The target is multifunctional methyltransferase subunit TRM112-like protein, from Rhabditomorpha.

Target sequence: MKLLTHNFLSSRFLKNVTNGYPLILRANQIANKEVEFNENFVLNMMPKLDYASLYNAAYSIGEAGNMPASLPDDWETNSSLLMELHRVMLCVEIVDGELECPDTGRKFPIKDGIPNLLVNENEV

Starting binder sequence: QRKVVIISVRFYIDGKEIDLDNFPPLPEEDGDKPVRVEWDVYDAKTGKFLLSLSSEPKEYKPFNEASIAKLINELLDETLEELASKLQ

Predicted starting complex, target first:
């Protein structure tokens, strides 16, 4: 699972879940995948994601690197920051771990890099 | 700016949705099985359905658990790139 994917995941579809975001991430195995840098992808994606959630997820698994805790106003012109954001979004992969609903504690496995969000009908 | 929430990820082998915790038995015969990934995308603020994203079906060899997992990861990456393109 890429950290960018984690940023878009929520358990809000569950009964009695008001927020369900961000999902609590635990990584048992991390891999680094080489992905060709695409500046335009990063520029277009940053306004669509939750930066605080991306930073906190990266920090919690020891992959924040040189990410600032808050996105600076001049981020669009900071080439080294854009490259770091690319690495964190796309190159860091959770191979084995889990996701947990912050409201109910419902857990979803990450296995072979795949988050499994399948649920029973009585849970929705 | 709009934040999107992906609520559902579905995996299909040979047109049949699979449970990733209970992979189907390996086929007795050598054969290509098309694998597809599907995402349902919702608005994080309103909870409204926005769109469904689907990868192109892909066949792979050999048909085993490790090769399926690798292909599903590749298809997940492709759907994420498509999501980025469609949210512009």
């Amino acid at each position: 699972m890429k950290l960018l994917t984690h940023n878009f995941l929520s358990s809000r579809f569950l009964k009695n879940v008001t927020n369900g975001y961000p999902l609590i991430l635990r990584a048992n195995q991390i891999a680094n995948k080489e992905v060709e840098f695409n500046e335009n992808f990063v520029l277009n994606m940053m306004p669509k994601l939750d930066y605080a959630s991306l930073y906190n997820a990266a920090y919690s698994i020891g992959e924040a690197g040189n990410m600032p805790a808050s996105l600076p106003d001049d981020w669009e012109t900071n080439s080294s920051l854009l490259m770091e954001l690319h690495r964190v979004m796309l190159c860091v992969e959770i191979v084995d771990g889990e996701l947990e609903c912050p409201d109910t504690g419902r857990k979803f496995p990450i296995k072979d890099g795949i988050p499994n969000l399948l649920v029973n009908e009585n849970e929705v | 700016q709009r934040k999107v929430v992906i609520i559902s990820v579905r995996f299909y082998i040979d047109g049949k949705e699979i449970d990733l915790d209970n992979f189907p038995p390996l086929p007795e015969e050598d054969g290509d099985k098309p694998v597809r990934v599907e995402w349902d995308v919702y608005d994080a603020k309103t909870g409204k359905f926005l769109l469904s994203l689907s990868s192109e079906p892909k066949e792979y060899k050999p048909f085993n658990e490790a090769s399926i997992a690798k292909l599903i990861n590749e298809l997940l990456d492709e759907t994420l790139e498509e999501l980025a393109s469609k949210l512009q």

All structures and effects described here were computed by a predictive model, not measured.

## Trial 1

The binder received V4→K, D21→N and K45→E. V4, in its first strand, had packed against the target's F8, while the loop residues D21 and K45 had respectively hydrogen-bonded to the target's N116 and grazed its R12. Computed binding went down, and no reliable pose emerged. A charge beside an aromatic ring may have been costly, but the edits could not be separated.

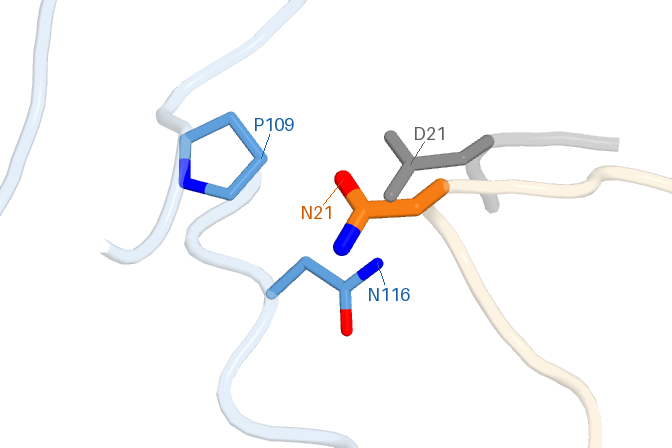
Binder edit D21→N near target P109 and N116, with the old side chain gray, the new one orange and target residues blue. In every panel, a dashed line is a polar contact in that particular model; only those that persist from model to model count as bonds in the text.

## Trial 2

V4→A and L83→T changed strand and helix residues that lay against the target's F8, and D19→G changed a loop contact with its L118. The variant was predicted to bind worse and had no dependable placement. Smaller side chains plausibly left F8 less well covered.

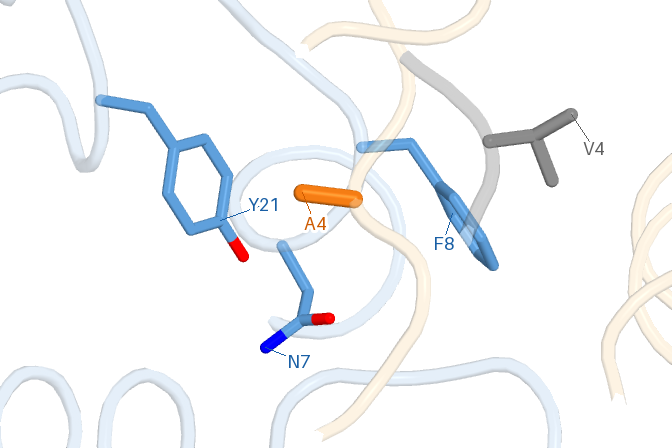
V4→A laid onto the earlier design's pose, with target N7, F8 and Y21.

## Trial 3

The edits were A44→S, D77→P and Q88→E. A44's backbone had hydrogen-bonded to the target's R12, helical D77 had formed a salt bridge with its K2, and Q88 had brushed its K48. The result was a predicted loss, with the pose uncertain. Proline lacks the amide hydrogen a helix needs, making it a likely contributor.

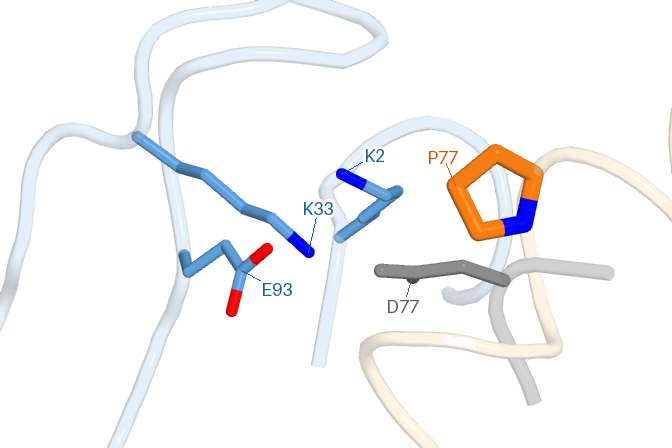
D77→P superimposed on the earlier design's pose, with target K2, K33 and E93.

## Trial 4

V5→I, L80→M and A84→E came together. V5 had touched the target's S10; on the helix, L80 had met target L4 and F8, and A84 target F41 and K48. The set was predicted to be harmful, leaving no trustworthy pose. Glutamate may have been ill suited to the largely nonpolar surroundings of position 84.

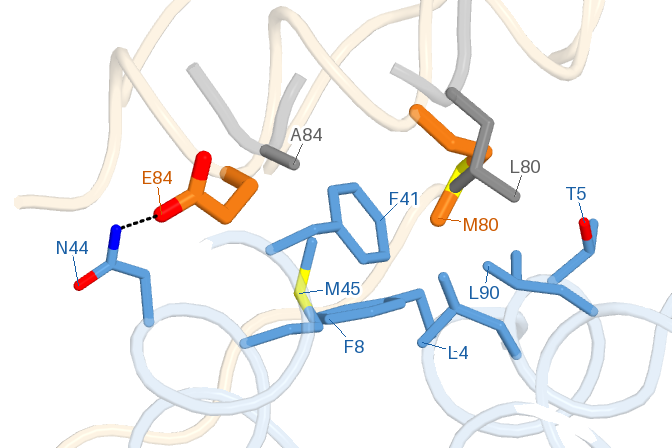
L80→M and A84→E with target L4, T5, F8, F41, N44, M45 and L90.

## Trial 5

I7→L, L80→I and L87→F altered residues resting, respectively, on the target's F13, its L4 and F8, and its K48. Computed binding fell, and the binder could not be placed with confidence. All the replacements were hydrophobic, so shape may have mattered.

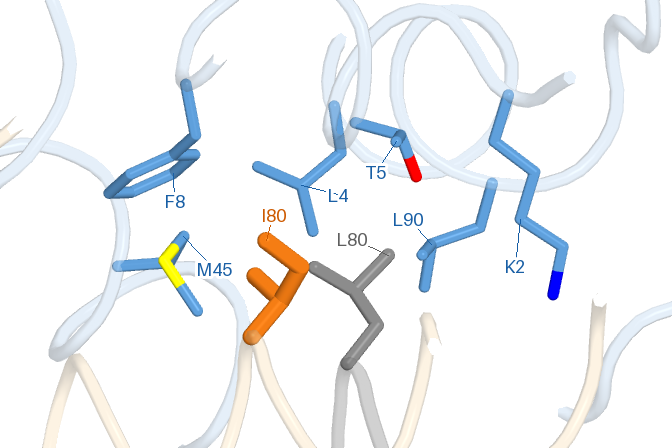
L80→I with target K2, L4, T5, F8, M45 and L90.

## Trial 6

This trial combined F11→Y, G47→K and N73→K. Strand residue F11 had packed on the target's I114, loop residue G47 had skimmed its R12, and helical N73 had hydrogen-bonded to its D112 backbone. The trial brought a predicted gain, and all three edits entered the working design.

Y11 kept the I114 contact and hydrogen-bonded to the target's P115 backbone. K73 lay against I114 and formed a salt bridge with target E93, while K47 packed on R12 despite their like charges. Adding polar partners while preserving nonpolar packing probably helped, though no edit was tested alone.

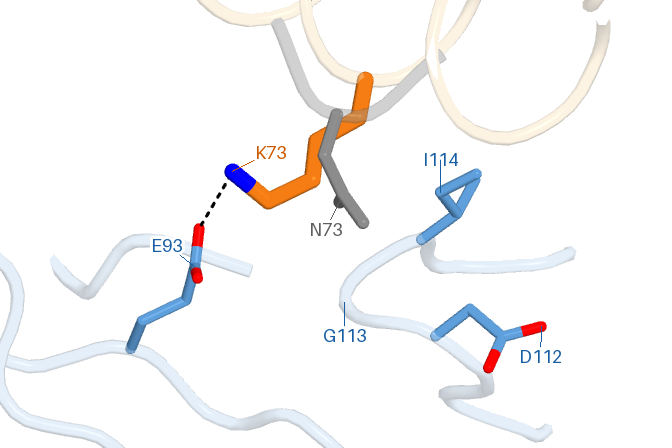
N73→K with target E93, D112, G113 and I114.

## Trial 7

V5→T, K33→L and S52→I changed binder residues that had no consistent target contact in the working design. The variant was predicted to bind better, and its edits were carried forward.

T5 packed against the target's S10 and Y21, a polar setting that may suit threonine. L33 and I52 made no steady contact. Elsewhere, binder K47 gained a hydrogen bond to the target's T18 backbone and binder W39 lost its contact with target T5, so part of the effect may have been indirect.

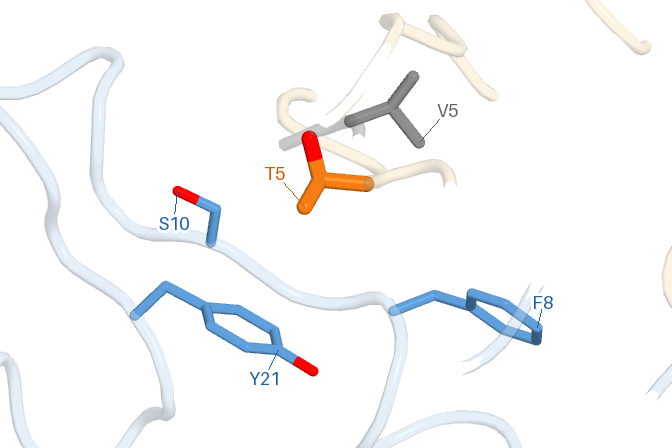
V5→T with target F8, S10 and Y21.

## Trial 8

Next came T5→V, A69→F and D77→Y. T5 had touched the target's S10 and Y21, helical A69 had grazed its D112 and I114, and D77 had packed on its K2 and paired with its K33. A large predicted loss followed, without a reliable pose. Earlier designs had accommodated V5, so suspicion fell on the aromatic additions or the combination.

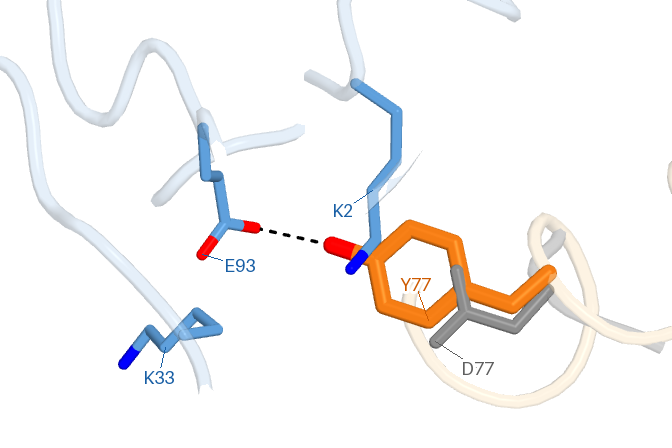
D77→Y with target K2, K33 and E93.

## Trial 9

The edits were V4→D, Y42→P and A84→Q. V4 had packed on the target's F8 and shared a backbone hydrogen bond with its K48; Y42 had brushed target R12, and A84 had met target F41 and K48. Computed binding dropped sharply, and the placement was uncertain. Polar groups near F8 and F41, or proline in the binder's second strand, could each have been responsible.

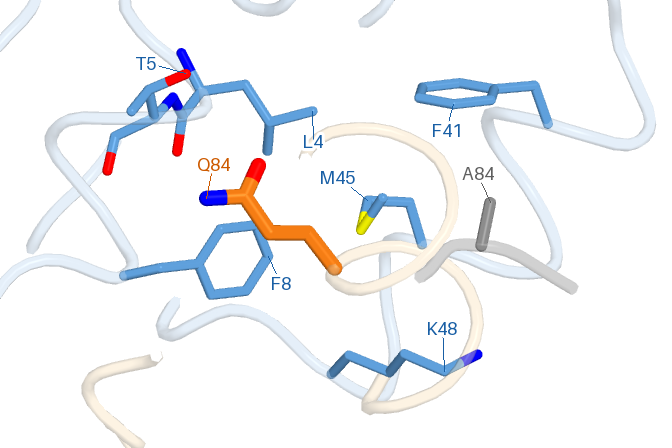
A84→Q laid onto the earlier design's pose, with target L4, T5, F8, F41, M45 and K48.

## Trial 10

I18→A, L20→F and D21→E all fell in one binder loop. I18 had grazed the target's L118, L20 had packed on its I114 and N116, and D21 had formed a salt bridge with its K111 and a hydrogen bond with N116. The variant was predicted to bind far worse.

A18 made no steady contact, F20 lay against target K111, D112 and I114 instead of N116, and E21 lost both polar bonds. The larger side chains apparently spoiled a close fit around N116.

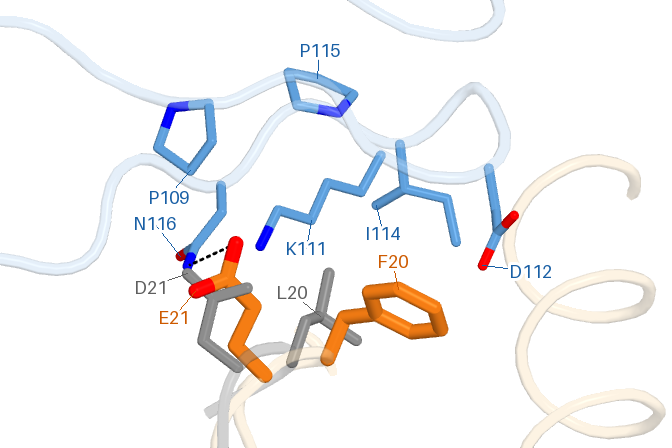
L20→F and D21→E with target P109, K111, D112, I114, P115 and N116.

## Trial 11

This trial made L20→V, A69→K and A84→M. L20 had rested on the target's I114 and N116, A69 had lightly touched its D112 and I114, and A84 had packed on its F41 and bonded through the backbone to its K48. The edits were predicted to be helpful and joined the working design.

V20 retained leucine's partners. K69 packed on D112 and I114 and formed a salt bridge with D112. M84 kept the backbone bond and lay against target F8, M45 and K48. Charge pairing and fuller nonpolar packing likely outweighed the loss of binder D21's salt bridge with target K111.

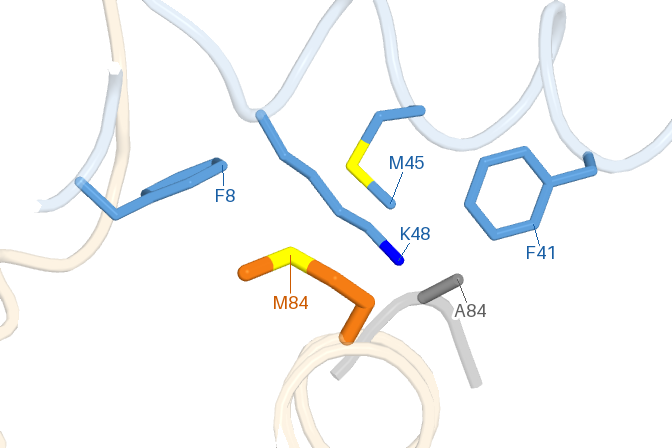
A84→M with target F8, F41, M45 and K48.

## Trial 12

K69→F, L80→F and E81→A were all on the helix. K69 had paired with the target's D112, L80 had packed on its L4 and F8, and E81 had skimmed its F41. Computed binding went down.

F69 packed only on target I114, F80 met target K2, L4 and T5 but left F8, and A81 made no steady contact. The rings probably did not compensate for the lost salt bridge and leucine's fit.

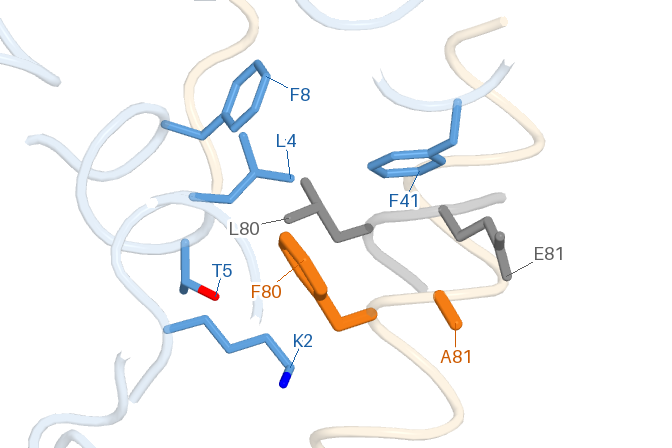
L80→F and E81→A with target K2, L4, T5, F8 and F41.

## Trial 13

The edits were Y42→F, K69→P and D77→E. Y42 had grazed the target's R12, while K69 and D77 had formed salt bridges with its D112 and K2, respectively. This combination was predicted to be harmful.

F42 and E77 preserved their predecessors' contacts, but P69 only brushed target D112 and I114. Losing lysine's packing and charge was the likeliest cause.

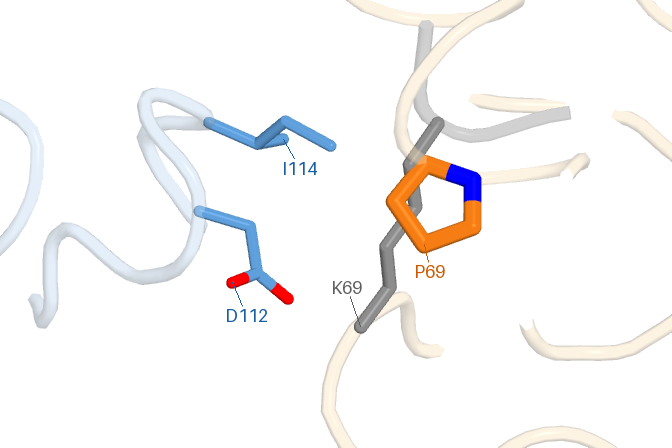
K69→P with target D112 and I114.

## Trial 14

R2→K, I7→Y and L76→F were tried together. R2 had packed on the target's Y21, L49 and D50, I7 on its F13, and L76 had scarcely reached its P115. Computed binding was essentially unchanged, and the working design stayed as it was.

Binder K2 kept arginine's partners, Y7 added a hydrogen bond to target R12, and F76 packed on target T5 and P115. Losses elsewhere, including binder L80's contact with target F8, may have offset these additions.

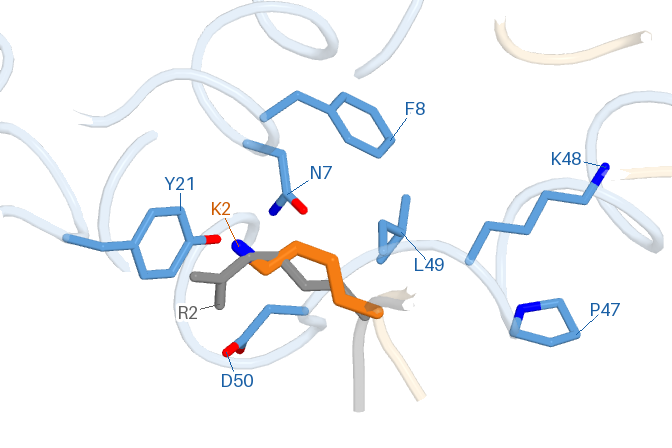
R2→K with target N7, F8, Y21, P47, K48, L49 and D50.

## Trial 15

R2→Y, Y11→I and L76→D replaced, respectively, the binder's contact with target Y21, L49 and D50, its hydrogen bond to the target's P115 backbone, and a light touch on P115. The variant was predicted to bind much worse and had no dependable pose. Isoleucine could not supply tyrosine's hydrogen bond, and aspartate may have been unwelcome in a nonpolar setting.

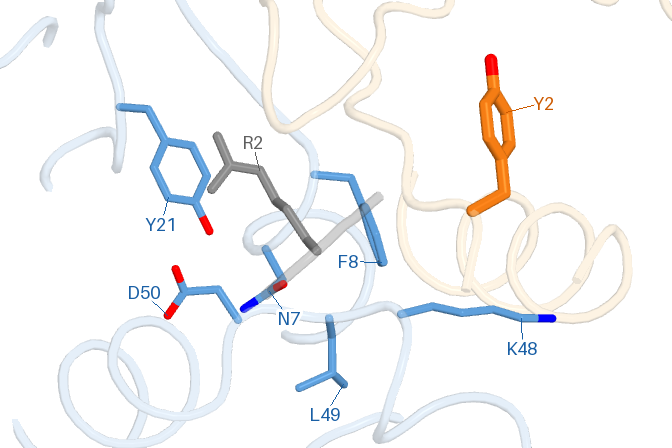
R2→Y superimposed on the earlier design's pose, with target N7, F8, Y21, K48, L49 and D50.

## Trial 16

The edits were I7→A, V9→T and D77→Y. I7 had packed on the target's F13, V9 on its L117, and D77 had paired with its K2. They were predicted to be harmless but brought no gain, and were not kept.

A7 still touched F13, T9 only grazed target L9 and L117, and Y77 packed on target K2 and L90. The salt bridge therefore seemed dispensable here, and D77→Y alone was unlikely to explain trial 8.

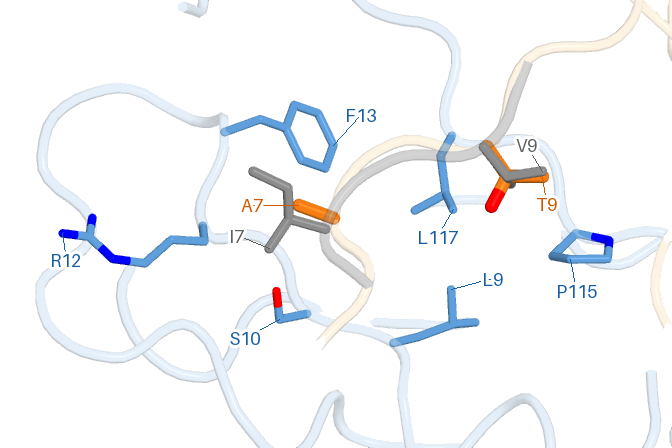
I7→A and V9→T with target L9, S10, R12, F13, P115 and L117.

## What the predictions favor

The best design came from trial 11, with a confidently modelled interface and a large predicted gain over the start.

Final binder sequence: QRKVTIISVRYYIDGKEIDVDNFPPLPEEDGDLPVRVEWDVYDAKTKKFLLILSSEPKEYKPFNEASIKKLIKELLDETLEELMSKLQ

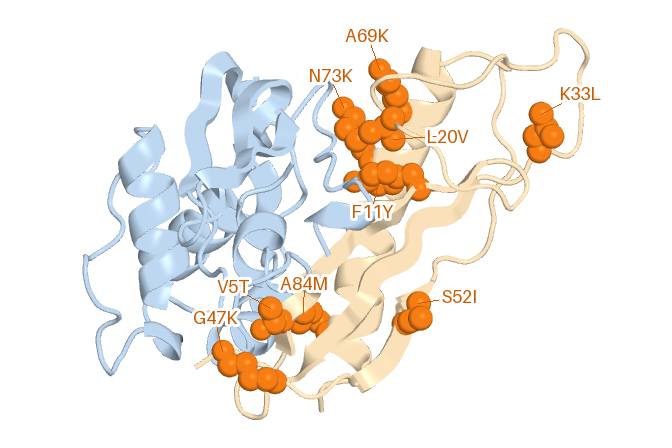
The whole final complex, with the target pale blue, the binder pale orange and side chains that differ from the start as orange spheres.

The predictions favor a binder strand whose I6 backbone pairs with target F8 and S10, with nonpolar V4, L80 and M84 also covering F8. Around target I114, they favor binder Y11 reaching the target's P115 backbone, a compact aliphatic residue at 20, and D21 bonding to target N116. Lysines at binder positions 69 and 73 suit this region by packing on I114 while pairing with target D112 and E93. Threonine appears to suit binder position 5, whereas positions 7 and 77 tolerated varied side chains.

Changes to avoid include charged or polar residues at binder positions 4 and 84, replacement of L80 or K69, extra bulk at 20 and 21, and proline in the helix or strands. Because edits always came in groups, each of these preferences remains an inference.